# Substitutions in a helical minibinder against BAG family molecular chaperone regulator 4

The starting design was a 66-residue minibinder that laid two helices against a largely helical surface of its target, BAG family molecular chaperone regulator 4 from flowering plants (Mesangiospermae). All structures and binding effects described here came from computation, and none was tested by experiment.

Target sequence: MRGSNSKPMPSVTGSSEEVDWELRPGGMLVQKREDGNGDDGPMIKVKVSHDSYLHDVTVPVQSTFGELKRILSQETGLKPEEQRLLFRGKEKDDDDCLHMSGVKDLSKLVLLEDPASKERKLELMKKDQRIFKAYEAIAEVRTEVDKLIEKVNTLASAVQGRIKFADQEFVVLTELLMRQLLKLDSIEAEGDAKVHRRNEVKINNRSGYGISSSFGS

Starting binder sequence: MKEEIFKLAKQLLDIYLELIETLGLPPDPKVVEPFMEHFKEMKKSGGGDKEEFEEIIKILEKFLKN

Here is the predicted structure of the unmutated complex.
């Protein structure tokens, strides 16, 4: 037997003499100190690996993995429900006791972020980036719409003054407004993250009809 | 965001309608159809007043039937 530093005794020892409850793990050993008053006995240091960092955490030997997650929450920024703790390659439940699982002083644990939590955070980050880009794209469309309003107002005044316009200018203006509509569709699709749109509008050169005047501003 | 997209799309439609009226041209299905599809998609996504979308869509459908 090594010094009294060893807390868990996986085997023969009955260090035992105090530890009438050591082999109770299969059973429903009811710890008289389950209420967790004050210190729960001697402290151990565990080494928790997360994101290439090693966190040294000191906890009572009789702590649970859930209690360890709460302490790690302050160091890692992960809520306990976002954490998965592994010992010897096995994920441990919050209710599992450290020393009954074989965790000793200086044992090494691995902390992983719960995959669903990690995916939610990544999706929120992507959403924020898409929203920022969408507002920039909307501002660009606003600018082009204002230019189109001015061009059509100029055209309307020239037509009232009986100045002829080339069919080419109608085609260009129509193409420009359709480009802005496609940009608006793209902004909506990126909000949904589902659809690519590559529409081009082809417009025949034609003349012949008036329109209702409904220029809103 | 969706309110601003609707305002801009509506302004683009109004610009197009003013343009063809000024030049005496009929509505072109190749232009009207994309506008109608845009407002149909906005209606599905809940981006505004459903009754307003339905009115716009009905007007555009009449243009396509003529």

Binder helix 1 ran along a hydrophobic strip of the target, with Ile5 against Ile138 and Leu184, Leu8 and Leu12 around Val145, Ile15 by Val152, and Leu19 and Leu23 against Phe170. Binder helix 2 covered the target's Met178 and Leu181. Hydrogen bonds joined binder Gln11 to target Arg142 and binder His38 to target Asp185.

Each variant was made from the best design so far, the incumbent, and compared with it. Throughout, positions up to 66 are the binder's and those above 130 are the target's.

## Variant 1: L25K and V31I

Leu25, in the loop after helix 1, rested against the target's Phe170, and Val31 in helix 2 touched Met178. The pair gave a predicted loss and was dropped.

Lys25 kept the Phe170 contact and formed a salt bridge with Asp167, Ile31 stayed on Met178, and the binder shifted on the target. An exposed salt bridge often contributes little because both charges are already well hydrated, and this one may not have offset the disturbed fit.

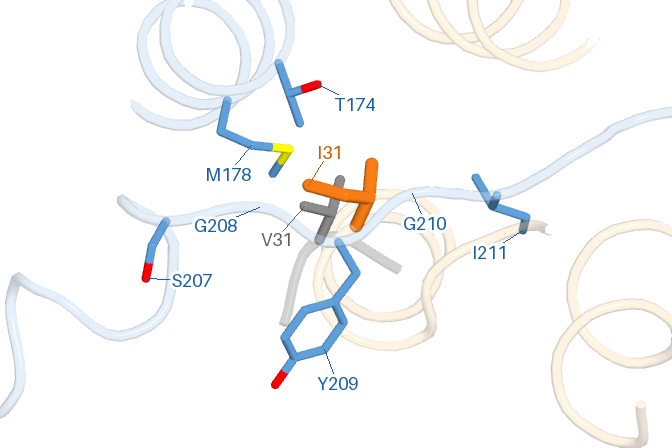
V31I near target Thr174, Met178 and Tyr209, with the old side chain gray, the new one orange and the target's residues blue. Throughout, dashed lines are the polar contacts of just the one model drawn; the text goes by what most predictions agree on, which may be fewer bonds.

## Variant 2: L8F and V31I

Leu8 in helix 1 sat among the target's Val141, Arg142, Val145 and Leu184, while Val31 met Met178. This variant was predicted to bind more weakly, so the starting design remained the incumbent.

Phe8 reached Ile138 but left Val145, and Ile31 still touched Met178. Nearby, Ile5 lost Ile138 and Gln11 lost its hydrogen bond to Arg142, suggesting that the rigid ring crowded its neighbors. V31I was common to this loss and the previous one, however, and could have contributed to both.

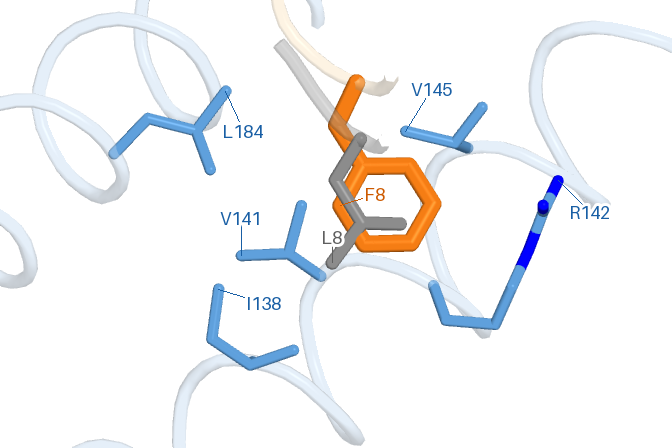
L8F among target Ile138, Val141, Arg142, Val145 and Leu184.

## Variant 3: L17Y and L23V

Leu17 in helix 1 had no persistent partner on the target, whereas Leu23, at the end of that helix, touched Leu155 and Phe170. The substitutions were predicted to be severely damaging and were discarded.

The binder adopted a different placement, in which neither Tyr17 nor Val23 held a contact with the target. Valine's branch near the backbone suits helices poorly and may have unsettled the helix end, or the tyrosine may have altered the binder's own packing.

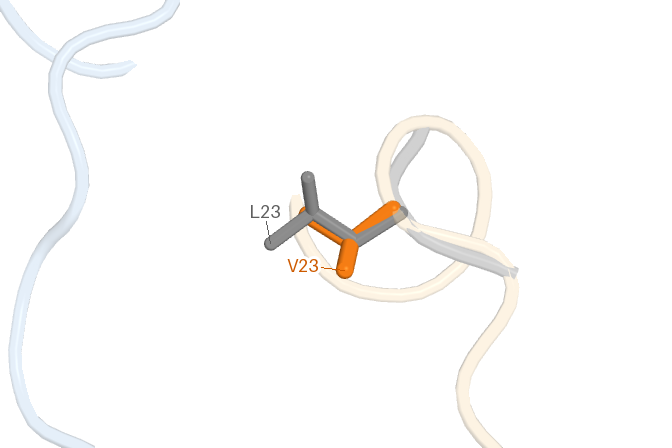
L23V, with the old binder superimposed on the new pose and no target residue near enough to draw.

## Variant 4: I5W and F35W

Ile5 in helix 1 lay against the target's Ile138, Leu184, Ile187 and Glu188, and Phe35 in helix 2 covered Met178 and Leu181. The calculation disfavored the double tryptophan, and the incumbent stood.

Both rings touched the same residues as their predecessors, but the binder moved. The added bulk probably displaced the helices without finding new surface, though either tryptophan could have been responsible.

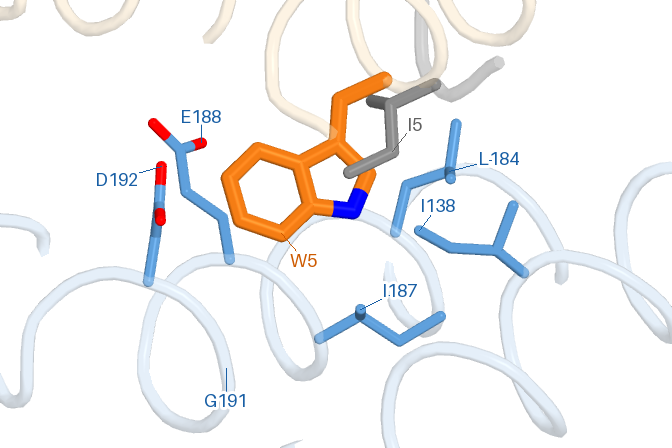
I5W beside target Ile138, Leu184, Ile187 and Glu188.

## Variant 5: Q11H and E21V

In helix 1, Gln11 hydrogen-bonded to the target's Arg142 and touched Val145, while Glu21 made no lasting contact. Predicted binding was essentially unchanged, and neither substitution was kept.

His11 retained Val145 but not the hydrogen bond, and Val21 stayed clear of the target. The bond to Arg142 therefore seemed to contribute little.

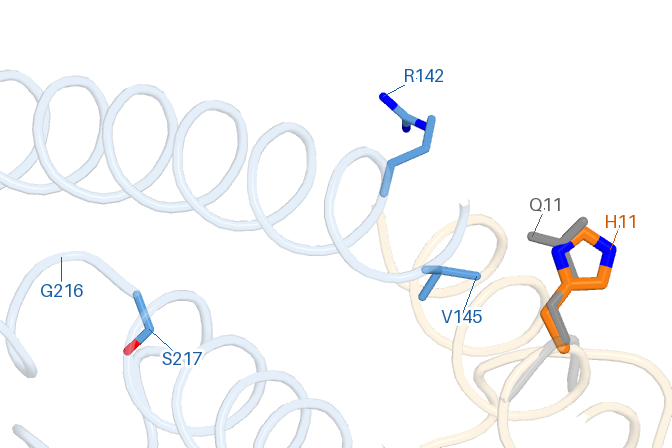
Q11H next to target Arg142 and Val145.

## Variant 6: D14S and D28E

Neither Asp14 in helix 1 nor Asp28 in the loop engaged the target consistently. The changes were predicted to be tolerated, without an advantage that would replace the incumbent.

Ser14 remained free, while the longer Glu28 reached the target's Phe170. Leu23 picked up Phe165, and Gln11 lost its bond to Arg142. These peripheral changes were apparently either minor or offsetting.

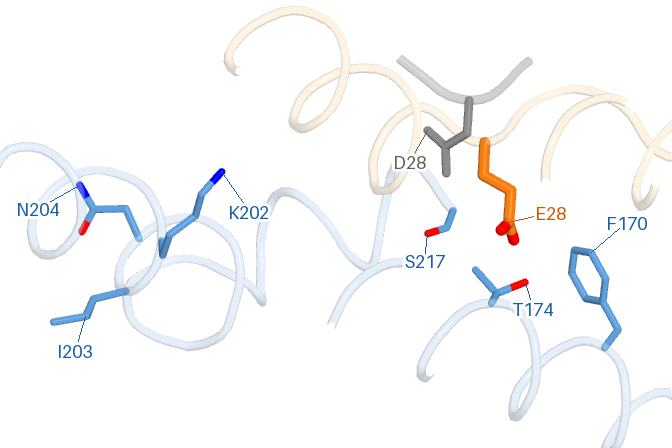
D28E with target Phe170, Thr174 and Ile203.

## Variant 7: P34L and M36I

Both positions lay in helix 2, where Pro34 touched the target's Met178 and Met36 had no regular target partner. Predicted binding improved, and this variant became the incumbent.

Leu34 kept Met178 and extended to Val201 in a target loop, while Ile36 stayed off the interface. Leucine offers more hydrophobic surface than proline and restores a backbone NH for helical hydrogen bonding. That made P34L the likelier source of the gain, although an effect of M36I within the binder could not be excluded.

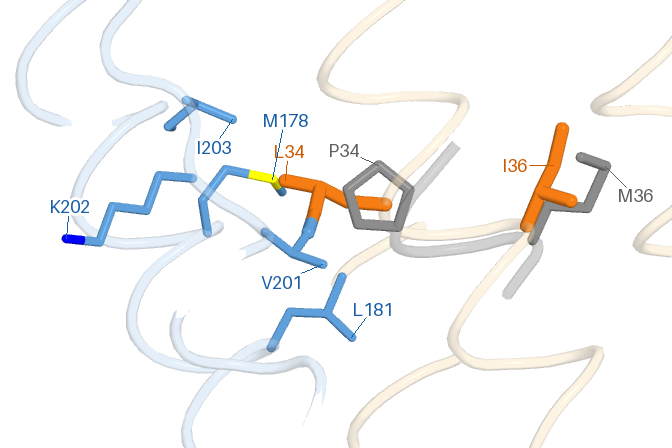
P34L and M36I, with target Met178, Leu181, Val201 and Ile203.

## Variant 8: L19E and T22N

Toward the end of helix 1, Leu19 contacted the target's Phe170 and Leu173, and Thr22 contacted Ala156 and Val159. The calculation rated the variant about level with the incumbent, and it was not carried forward.

Glu19 kept both contacts and hydrogen-bonded to Thr174, while Asn22 held only Ala156. Tyr16 gained Thr174, and Ile15 lost Leu177. Glutamate's methylene groups may have stood in for leucine, with the new bond offsetting the cost of a charge beside hydrophobic residues.

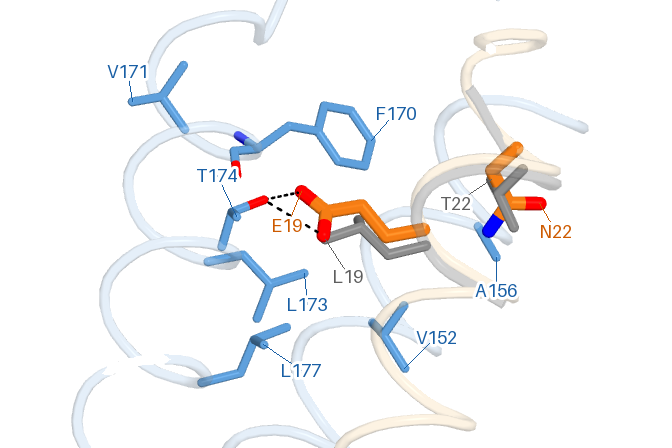
L19E and T22N near target Ala156, Phe170, Leu173 and Thr174.

## Variant 9: I5V and L34Y

Ile5 touched the target's Ile138, Leu184, Ile187 and Glu188, and the recently introduced Leu34 spanned Met178 and Val201. There was neither a predicted gain nor a loss, so both incumbent residues stayed.

Val5 gave up Ile187. Tyr34 preserved the leucine's contacts, added Leu182 and hydrogen-bonded to Asp185. Position 34 appeared to have room for a ring, though any benefit may have been masked by the smaller residue at position 5.

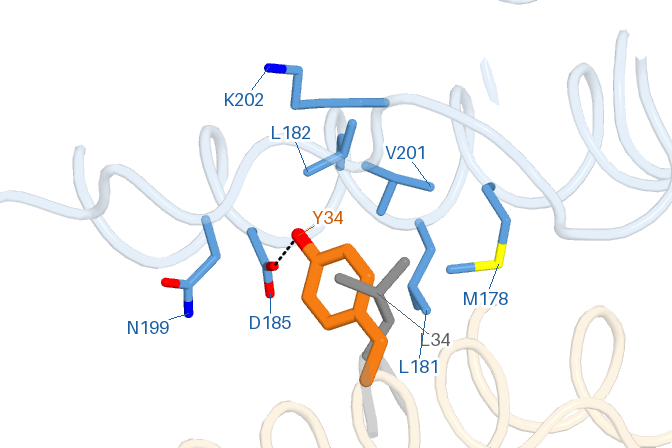
L34Y among target Met178, Leu182, Asp185 and Val201.

## Variant 10: E18K and L23A

Glu18 in helix 1 leaned on the target's Val152, and Leu23 now touched Leu155, Phe165 and Phe170. The pair was predicted to be advantageous and was carried into a new incumbent.

Lys18 stayed on Val152 and added a hydrogen bond to Asn153. Ala23 kept only Phe170, and Tyr16 gained Thr174. Alanine, small and helix-favoring, may have let the helix end settle against the target, though the lysine could also have helped. The result suggested that reduced size at position 23 was not, by itself, the trouble in the L23V variant.

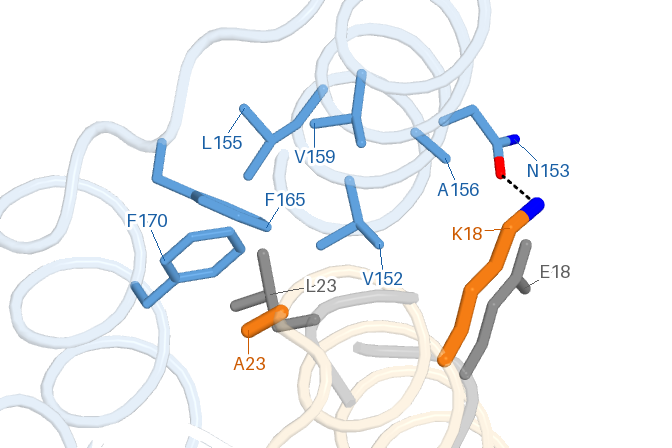
L23A and E18K with target Val152, Asn153, Leu155, Phe165 and Phe170.

## Variant 11: Q11E and T22I

Gln11 was hydrogen-bonded to the target's Arg142, and Thr22 lay against Ala156 and Val159. Predicted binding stayed about the same, and the incumbent was retained.

Glu11 formed a salt bridge with Arg142 but also came close to the negatively charged Asp146, so attraction and repulsion may have cancelled. Ile22 kept the threonine's contacts, and both it and Ala23 reached Phe165, without evident net benefit.

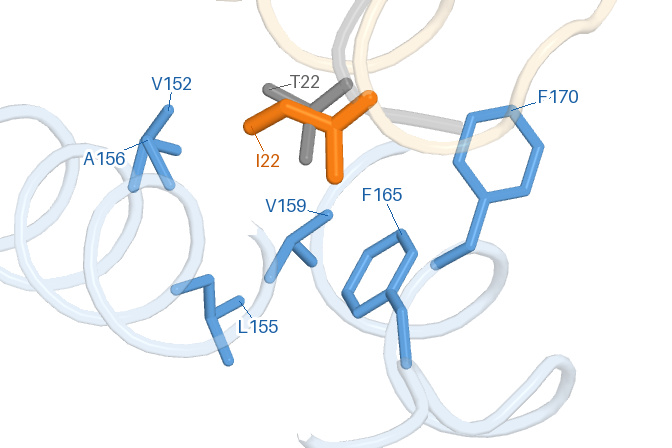
T22I near target Ala156, Val159 and Phe165.

## Variant 12: T22I and H38L

Thr22 again started against the target's Ala156 and Val159. His38 in helix 2 touched Leu181, Leu184 and Asp185 and hydrogen-bonded to the aspartate. The substitutions were predicted to be tolerated but no better, and were set aside.

Both new side chains kept their neighbors, although leucine could not make the hydrogen bond. Lys2 gained a salt bridge with Glu188, while Ile5 lost Glu188 and Tyr16 lost Thr174. Hydrophobic contact or the new salt bridge may have compensated for the missing bond.

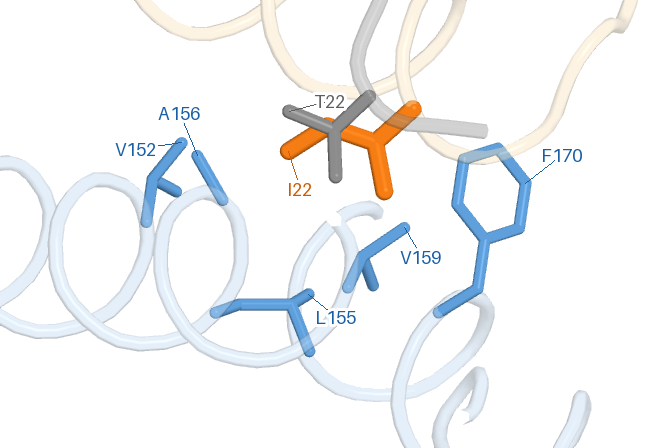
T22I with target Leu155, Ala156 and Val159.

## Variant 13: K7E and M42H

Lys7 in helix 1 sat near the target's similarly charged Arg142, and Met42 in helix 2 only grazed Glu188. The calculation showed no clear preference, leaving the incumbent in place.

Glu7 removed the repulsive pairing but found no stable partner, and His42 lay against Glu188 and hydrogen-bonded to it. Both changes looked helpful, so the contacts did not explain the flat result.

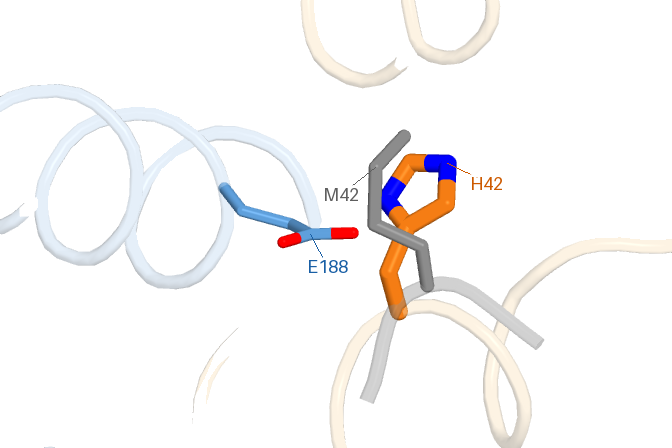
M42H beside target Glu188.

## Variant 14: L25I and K30R

In this incumbent, loop residue Leu25 no longer held the target, and Lys30 in helix 2 just brushed Tyr209. Predicted binding was effectively unchanged, and the pair was not adopted.

Ile25 was equally detached, Arg30 skimmed Asn205 and Tyr209, and Tyr16 lost Thr174. Such conservative changes at the margin probably had little to act on.

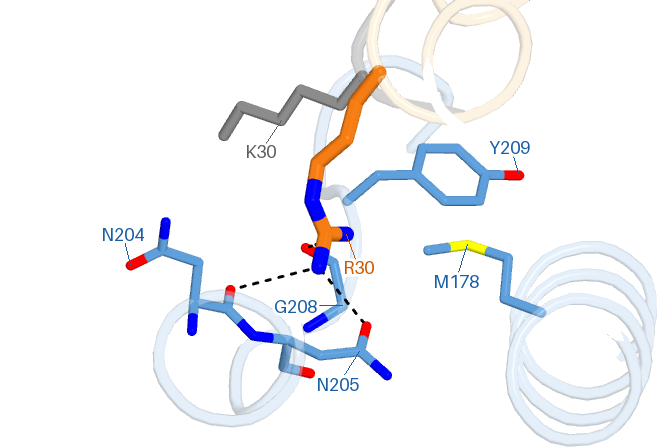
K30R near target Asn205 and Tyr209.

## Variant 15: K18E and K30Q

Lys18 touched the target's Val152 and hydrogen-bonded to Asn153, while Lys30 made only glancing contact with Tyr209. The variant was predicted to bind about as tightly as the incumbent, which was kept.

The restored Glu18 held Val152 without the hydrogen bond, and Gln30 drew away from the target. Reversing E18K at no apparent cost pointed to L23A as the main contributor in variant 10, although the accompanying K30Q left this an inference.

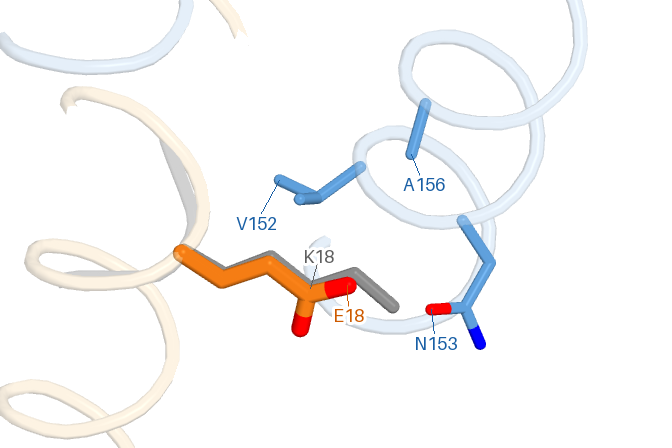
K18E with target Val152, Asn153 and Ala156.

## The resulting design

The best design overall was variant 10, carrying E18K, L23A, P34L and M36I. It was predicted to bind more tightly than the starting design, and its interface was modeled with confidence. In that model, Leu34 lay against the target's Met178 and Ile203, so its exact partner in the target loop varied between structures.

Final binder sequence: MKEEIFKLAKQLLDIYLKLIETAGLPPDPKVVELFIEHFKEMKKSGGGDKEEFEEIIKILEKFLKN

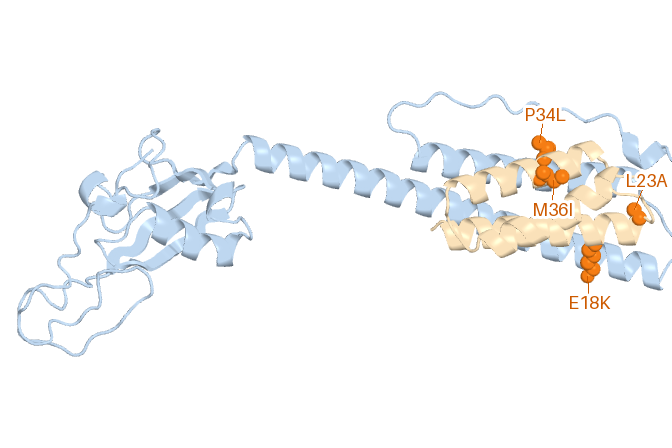
The whole final complex, with the target pale blue, the binder pale orange and the side chains that differ from the start as orange spheres.

## What this target wants from a binder

The predictions favor medium-sized aliphatic side chains along binder helix 1, where Ile5, Leu8, Leu12 and Ile15 covered the target from Ile138 and Leu184 through Val145 to Val152 and Leu177. Leu12 and Ile15 were never varied, so their importance rests on contacts alone. Near the target's Phe170, the calculations favor alanine at position 23, while positions 19 and 22 also accepted polar residues.

On helix 2, the models favor hydrophobic cover for the target's Met178 and Leu181, supplied by Val31, Phe35 and a leucine or possibly tyrosine at position 34 that reaches the loop around Val201. Position 38 accepted histidine or leucine. Adding or removing polar interactions with the target's Arg142, Asn153, Asp185 and Glu188 did not reliably change predicted binding.

The predictions argue against larger aromatic residues at binder positions 5, 8 and 35, and against the variants carrying V31I, L25K or, most strongly, L17Y with L23V. Each of those losses came from a pair of substitutions, so none condemns a single residue. Overall, the calculations favor a snug hydrophobic fit with helix-friendly residues over extra bulk or extra polar bonds.